A glutamate on one strand of the bacterial large ribosomal subunit protein bL25 offered a nanobody both a charged side chain to pair with and a backbone to hydrogen-bond to. All structures and binding outcomes described here were predictions, with no experiment behind them.

Target sequence: MATNLTVEKRNTEKRSFLTELRNKGHVPANLYGYGTESVALSVDEPEFVKAYREVGKNGVLKLKVDGKDYSVMVQEMQIHPLKNAVTHIDFIAIDLNKETEAEVPVVLTGDSAGVKEGGILQRVHATVNVKALPSDFPEQLEASVEHLNIGDSLYVKDLPTGSKYEILHEEDEVIASVTPPKLQDEETDPETEEADEAGDAPESSESVADDSQEGQGEEK

Starting nanobody: QVQLVESGGGLVQAGGSLRLSCAVSGRTFGIKAMGWFRQAPGKEREFVATIFRQLGATLYADSVKGRFTISRDTAKNMVFLQMNSLKIEDTALYYCAVGDSNSVELMKREGGYDYWGQGTQVTVSS

Modelled complex:
Amino acid sequence: MATNLTVEKRNTEKRSFLTELRNKGHVPANLYGYGTESVALSVDEPEFVKAYREVGKNGVLKLKVDGKDYSVMVQEMQIHPLKNAVTHIDFIAIDLNKETEAEVPVVLTGDSAGVKEGGILQRVHATVNVKALPSDFPEQLEASVEHLNIGDSLYVKDLPTGSKYEILHEEDEVIASVTPPKLQDEETDPETEEADEAGDAPESSESVADDSQEGQGEEK
Amino acid sequence: QVQLVESGGGLVQAGGSLRLSCAVSGRTFGIKAMGWFRQAPGKEREFVATIFRQLGATLYADSVKGRFTISRDTAKNMVFLQMNSLKIEDTALYYCAVGDSNSVELMKREGGYDYWGQGTQVTVSS
């Protein structure tokens, strides 16, 4: 059952109307996309937050505008940095029978073996692009990092697969990796321009050499 | 780094059509929006159209709505601008651009785009 969200068309003639809406606890929004021209709307913020939490980032909502029903997804929302209140929403009307592309969050689970040994988990990508029917998007893609040792990487091919969606990236693209710990001396050498960028690039033998002081830190 | 190469420009009579192409290469994983801008001689560069990866949403400048269609081919990392019913005032250097935001308002402005092509000239004659 699709989650319904009550919206109203709003007057856009004066910016003071936006202030009045927000003072009443409503959020200005726009609707555009499949089967409609751009329409200015307003929605009750508590009702929106509840509906959004229920359906998730790529969840389908039902709106009624001028007696017509629209199936929509949230394209973007703006949040006030100090109040943590939603200040604007862009809805996009979608064709439920047509595949589309959306970003799906990647959630890393478990405690990496490499991190337990002092390594650093580096997330290269927090989301991936997925192709699916609107109703078939996974809420998130979970992948365990428990097996990653220092020097190991998690790739797109390691993400869960399903028959109802397709991940739109090369299988060998890196999602996350575990890098060696950064040496204290290396972190305090700001004059090394090529190497001072995050000890990532040159977690090379030179960094290891600086760690040569009896750091048998490979207690396995 | 992302590289953009536009093609398909040329000379066309008013009322005619052209299709612009933009090939996008490099580190494309983070791109969220792909757009077209244009700059006529002596004028500031102006927004024409944008397509988002997220849900395939499209935006158009009012001056081109109904005449221009933006689309993309995800398999080939290509962005297209189909321009129909061309007018003399559509004469400009057309730029392809990409950015990493889903914001509708930001992506109507130059500041929302991180990488730009060199442009392709479109000339509409009477």

With each chain numbered sequentially, that glutamate was E101. It formed salt bridges with the binder's R53 in CDR2 and R72 in the framework. CDR2 also covered the target's hydrophobic M73 and I92, while CDR1 lay against target H125 and H169, and CDR3 against target Y32 and D90. Each round made replacements in the incumbent, the best binder so far.

Round 1 made T58S and L59G in CDR2, and predicted affinity fell far below the incumbent's. T58 had only grazed target Y32, and L59 had no stable partner, yet the variant could not be placed reliably. Lost contacts did not explain this; glycine may have loosened the backbone.

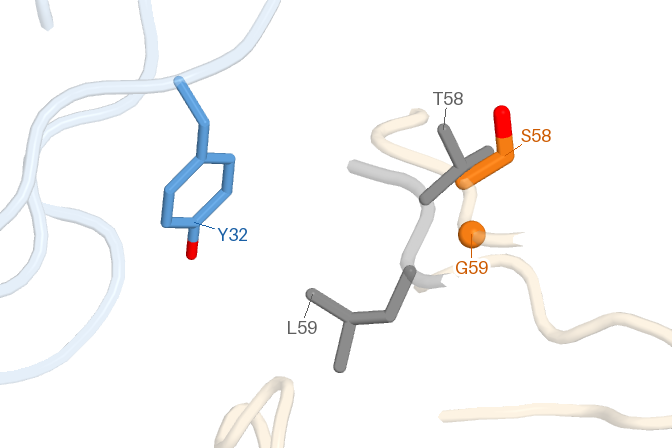
T58S and L59G near target Y32, with old side chains gray, new ones orange and target residues blue. Here and below, any dashes link polar atoms that lie close in one sampled model; the text follows the consensus of the predictions, so the two can differ.

In round 2's CDR3 variant, N102S with S103G, the modelled hold on the target was far weaker. N102 had brushed target Q75, E76 and E103, and S103 target E76 and Q78. No convincing complex remained, suggesting that this pair helped shape the loop.

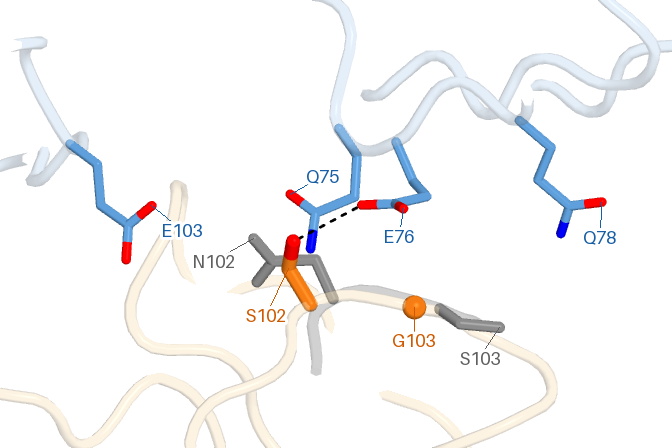
N102S and S103G near target Q75, E76, Q78 and E103.

With F52R, Q54F and L55G in CDR2 and V104L in CDR3, round 3's binder was predicted to underperform badly. Its position on the target became uncertain. Phenylalanine could not reproduce Q54's hydrogen bonds to target N58 and the E103 backbone, nor glycine L55's packing against target M73 and I92, though the blame could not be divided.

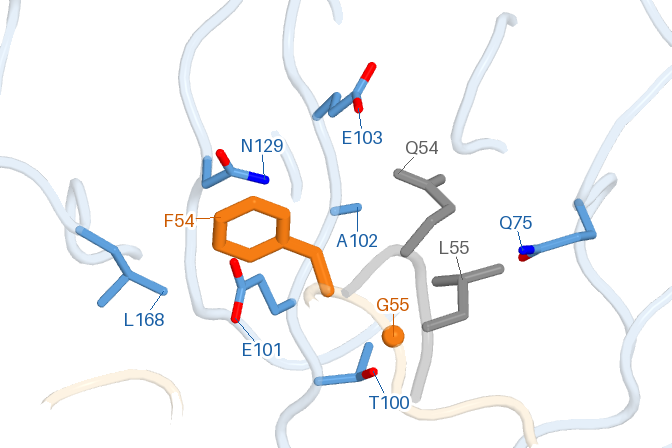
Q54F and L55G, overlaid on the incumbent's pose, near target Q75, E101, A102 and E103.

Round 4 paired L55F with V104A, and predicted affinity improved. F55 kept leucine's contacts, including the backbone hydrogen bond with target E101, and its broader ring also reached target Q75 and A102. A104 traded valine's packing against target Y32 and D90 for a backbone hydrogen bond to D90. Binder Q54 meanwhile exchanged target N58 for K57 and Q75 as hydrogen-bond partners. Either replacement could have helped, and both were carried forward.

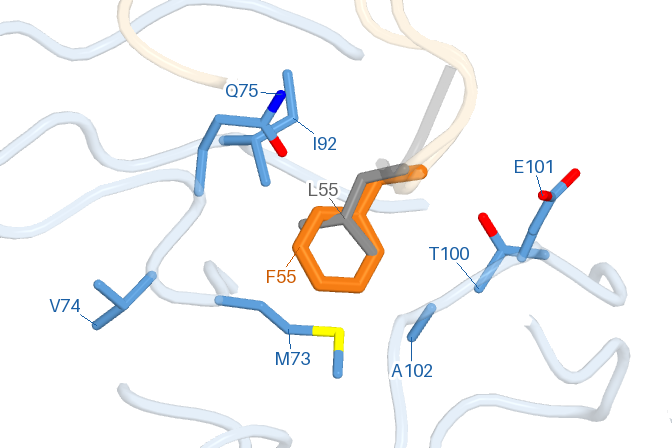
L55F among target M73, Q75, I92, E101 and A102.

In round 5's variant, F29R, R53N, F55V and E105R across all three CDRs, the expected hold was far weaker. No dependable binding mode emerged. Plausible costs included F29's ring against target H125, H169 and E173, R53's salt bridge to target E101, and F55's broad hydrophobic cover.

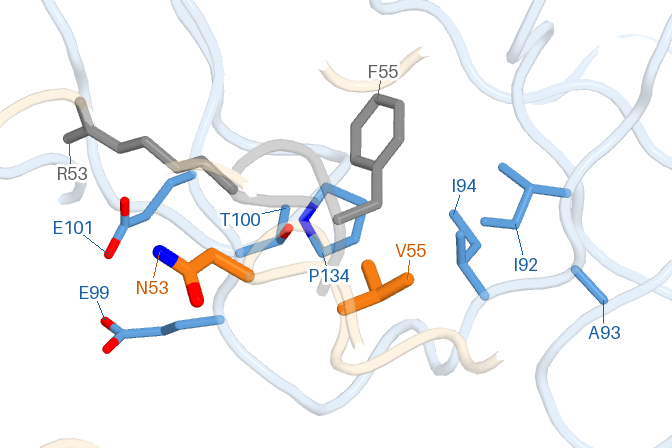
F55V and R53N near target I92, T100 and E101.

With N102I and S103A in CDR3, round 6's binder fell far short of the incumbent in prediction. It found no clear seat on the target. N102 had rested against target E76 and hydrogen-bonded to target E103, an acidic neighbourhood probably ill suited to isoleucine.

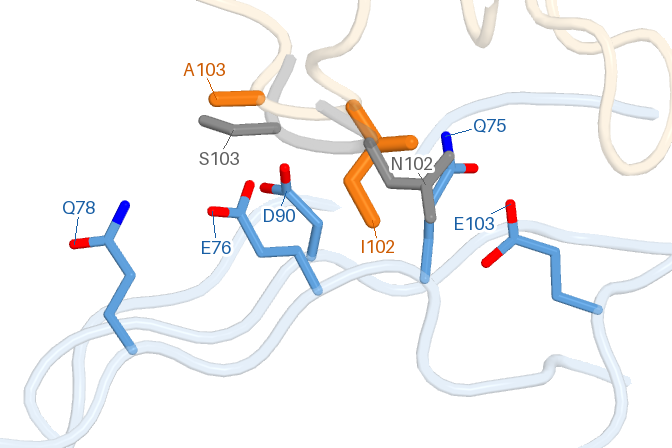
N102I and S103A near target E76, Q78, D90 and E103.

Round 7 tried S103K and A104Y, and predicted affinity stayed about level. K103 leaned on target E76 and Q78, which serine had only skimmed. Y104 kept the backbone bond to target D90, packed against target Y32, Q75 and D90, and hydrogen-bonded to the target's F91 backbone. There was apparently room for bulk but no net reward, so the incumbent stayed.

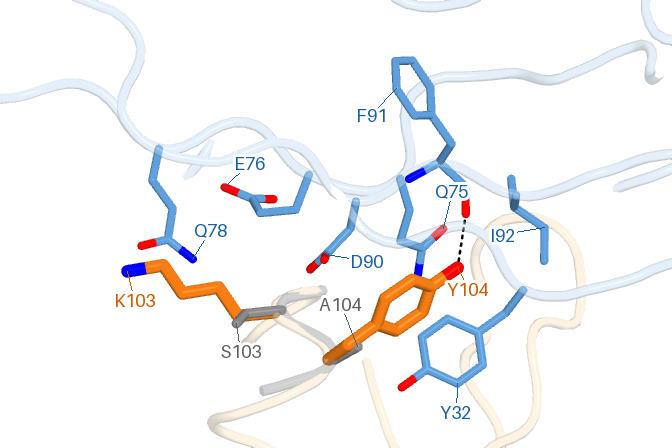
A104Y and S103K near target Y32, E76, Q78, D90 and F91.

In round 8's variant, F29W, F55G, G56T and S103R, the computed hold was weaker. In CDR1, W29 added a hydrogen bond to target H125 and spread onto target V128, V156 and I175. G55 retained the backbone bond with target E101 but lost all the ring's packing, which may have outweighed those gains.

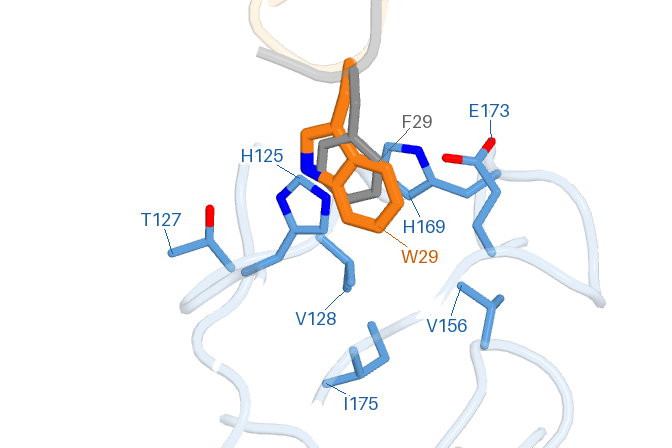
F29W among target H125, V128, V156, H169, E173 and I175.

With R53Y and F55Y in CDR2, round 9's binder was predicted to trail the incumbent. Y55 preserved phenylalanine's packing and added hydrogen bonds to target N58 and T100. Y53, however, scarcely reached target E101, making the lost salt bridge a likely cost. CDR1 also shed some packing.

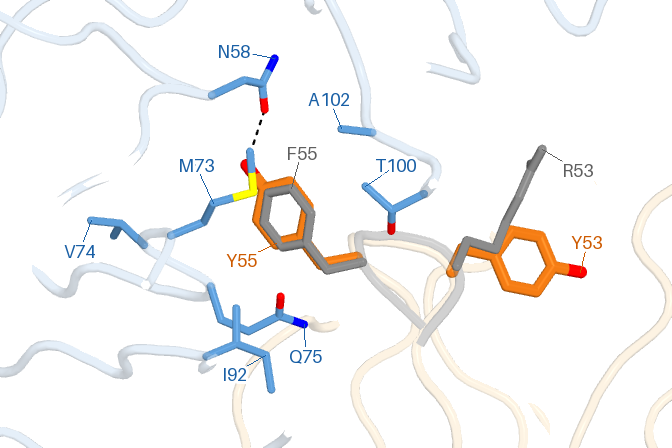
F55Y and R53Y with target N58, M73, Q75, I92 and T100.

Round 10 combined R53N and A57L in CDR2, and predicted affinity diminished. L57 extended alanine's contact with target I92 to Y32 and Q75, but the short, neutral N53 gave up the salt bridge to target E101 and the packing against target N129. Again, extra contacts seemed unable to compensate for the arginine.

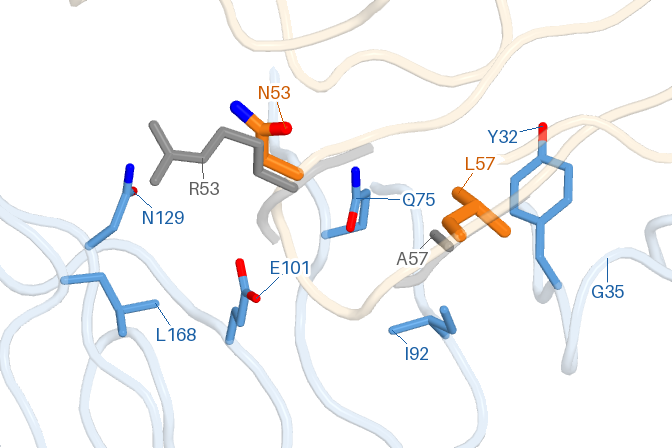
A57L and R53N near target Y32, Q75, I92, E101 and N129.

In round 11's variant, F52V, A57L, S103G and A104L, the modelled hold was far weaker. No trustworthy arrangement was found. F52 had only brushed target Q75, so any role for its ring may have lain in supporting the binder's loops, though the other replacements were also suspects.

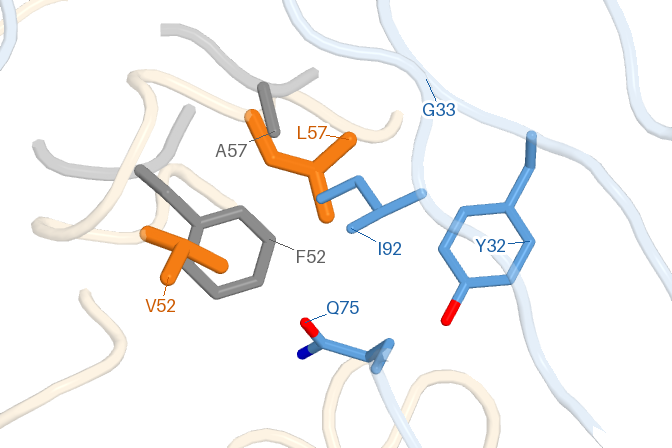
A57L and F52V near target Y32, Q75 and I92.

With F52M, F55W, S103V and A104L in place, round 12's binder was expected to fare far worse. Its placement was unresolved. Tryptophan may have overfilled F55's space beside target M73 and I92, but the changes at binder positions 52, 103 and 104 had also featured in the previous failure.

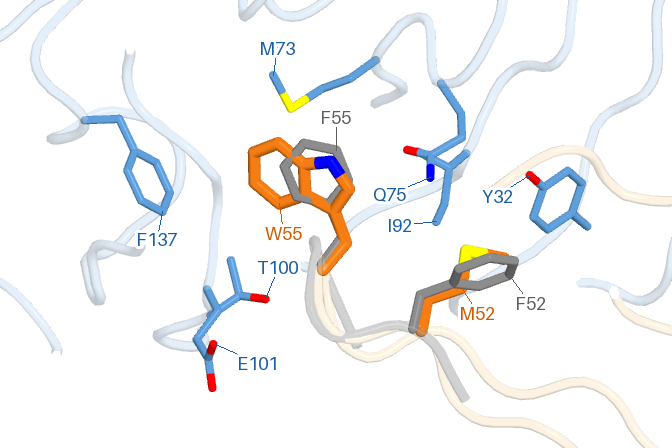
F55W and F52M near target Y32, M73, Q75, I92 and F137.

Round 13 made F29L in CDR1 and G56A in CDR2, and predicted affinity dropped. L29 still met target H125, H169 and E173, and A56, like glycine, merely grazed target T100. The contacts left the decline unexplained.

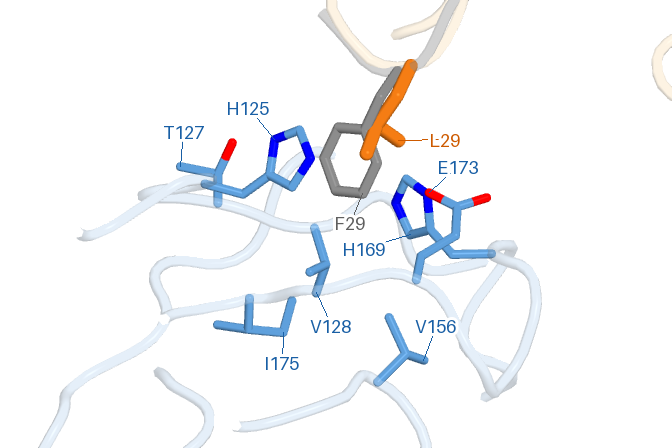
F29L near target H125, H169 and E173.

In round 14's variant, G30S in CDR1 with T58I in CDR2, the computed hold was stronger. S30 now lightly touched target H125, I58 stayed at the fringe of target Y32, and binder Q54 regained packing against target Q75. Such small changes suggested an indirect benefit, perhaps steadier loops. Both replacements entered the incumbent.

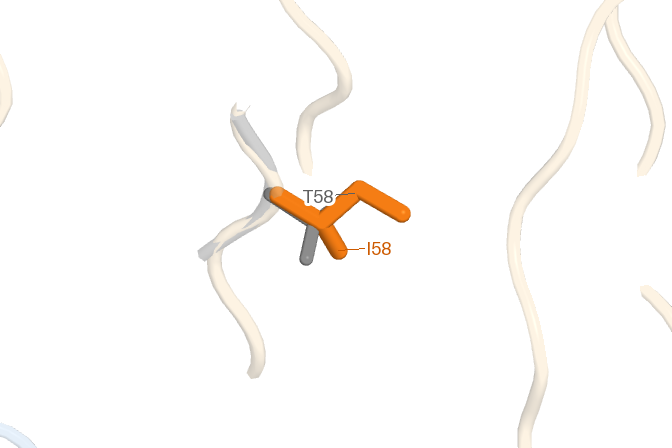
T58I, with no target residue close enough to be drawn.

With F29Y in CDR1 and F52Y in CDR2, round 15's binder was predicted to lag far behind. Each ring gained only a hydroxyl, yet no credible complex formed. F29 had lain against target H125, H169 and E173, and F52 had skimmed target Y32 and Q75; one or both settings may have lacked room or a partner for that polar group.

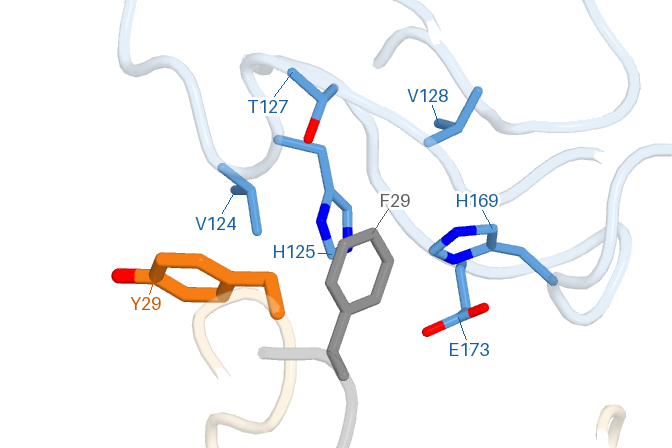
F29Y near target H125, V128, H169 and E173.

Round 16 brought Q54R and A57L to CDR2 and L106A and K108L to CDR3, and predicted affinity improved. Where glutamine had bonded to the backbone of target E103, R54 formed a salt bridge with its side chain. It also hydrogen-bonded to target N58 and the backbones of target K57, V74 and Q75, as suits a long side chain rich in donors. L57 added target Q75 to its packing, while binder positions 106 and 108 still lacked steady partners. The gains apparently outweighed the like charge of target K57 near R54 and the loss of binder K32's salt bridge to target E103. All four replacements were kept, their contributions unseparated.

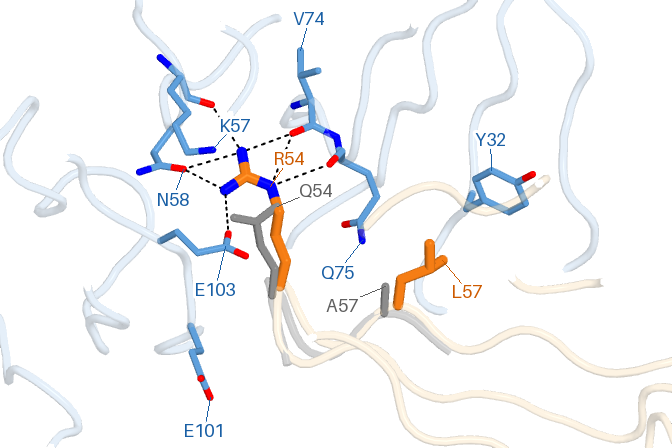
Q54R and A57L near target Y32, K57, N58, V74, Q75 and E103.

In round 17's variant, F52R, F55G and L57A in CDR2 with R109S in CDR3, the expected hold was far weaker. The binder had no well-defined position. Stripping back F55 and L57 probably uncovered the target's M73, I92 and Y32, and losing F52 may have compounded the damage.

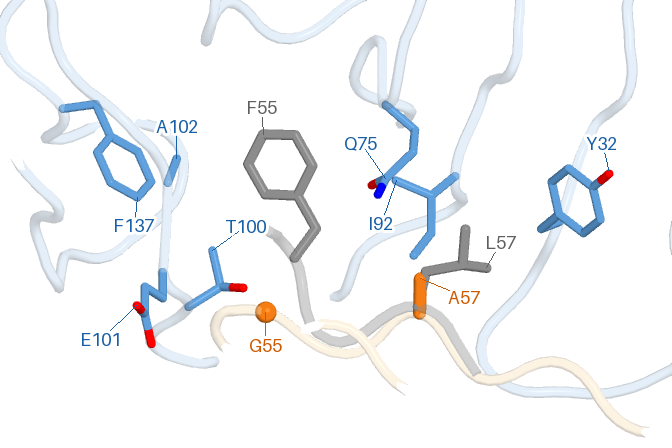
F55G and L57A, overlaid on the incumbent's pose, near target Y32, Q75, I92 and A102.

The best design was therefore round 16's, predicted to bind far better than the start. It carried G30S, Q54R, L55F, A57L, T58I, V104A, L106A and K108L. Its unchanged L59 now rested against target Y32, and its framework K65 formed a salt bridge with target E37.

Final nanobody: QVQLVESGGGLVQAGGSLRLSCAVSGRTFSIKAMGWFRQAPGKEREFVATIFRRFGLILYADSVKGRFTISRDTAKNMVFLQMNSLKIEDTALYYCAVGDSNSAEAMLREGGYDYWGQGTQVTVSS

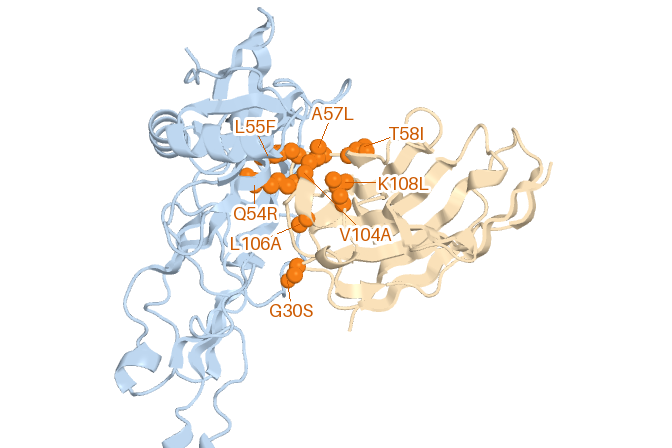
The final complex, with the target pale blue, the binder pale orange and side chains that differ from the start as orange spheres.

For this target, the predictions favored an interface carried by CDR2: arginine at 53 facing target E101, arginine at 54 reaching target E103 and nearby backbone, phenylalanine at 55 over target M73 and I92, and leucine at 57 against target Y32 and Q75. Around that core they favored phenylalanine at 29 and 52, asparagine at 102, and S30 together with I58. Alanine sufficed at 104, although tyrosine was tolerated alongside K103. Since replacements always came in groups, the warnings remained inferences: avoid neutralizing R53, replacing F52 or N102, or putting glycine at 55, 59 or 103, and do not take extra contacts alone as a sign of stronger predicted binding.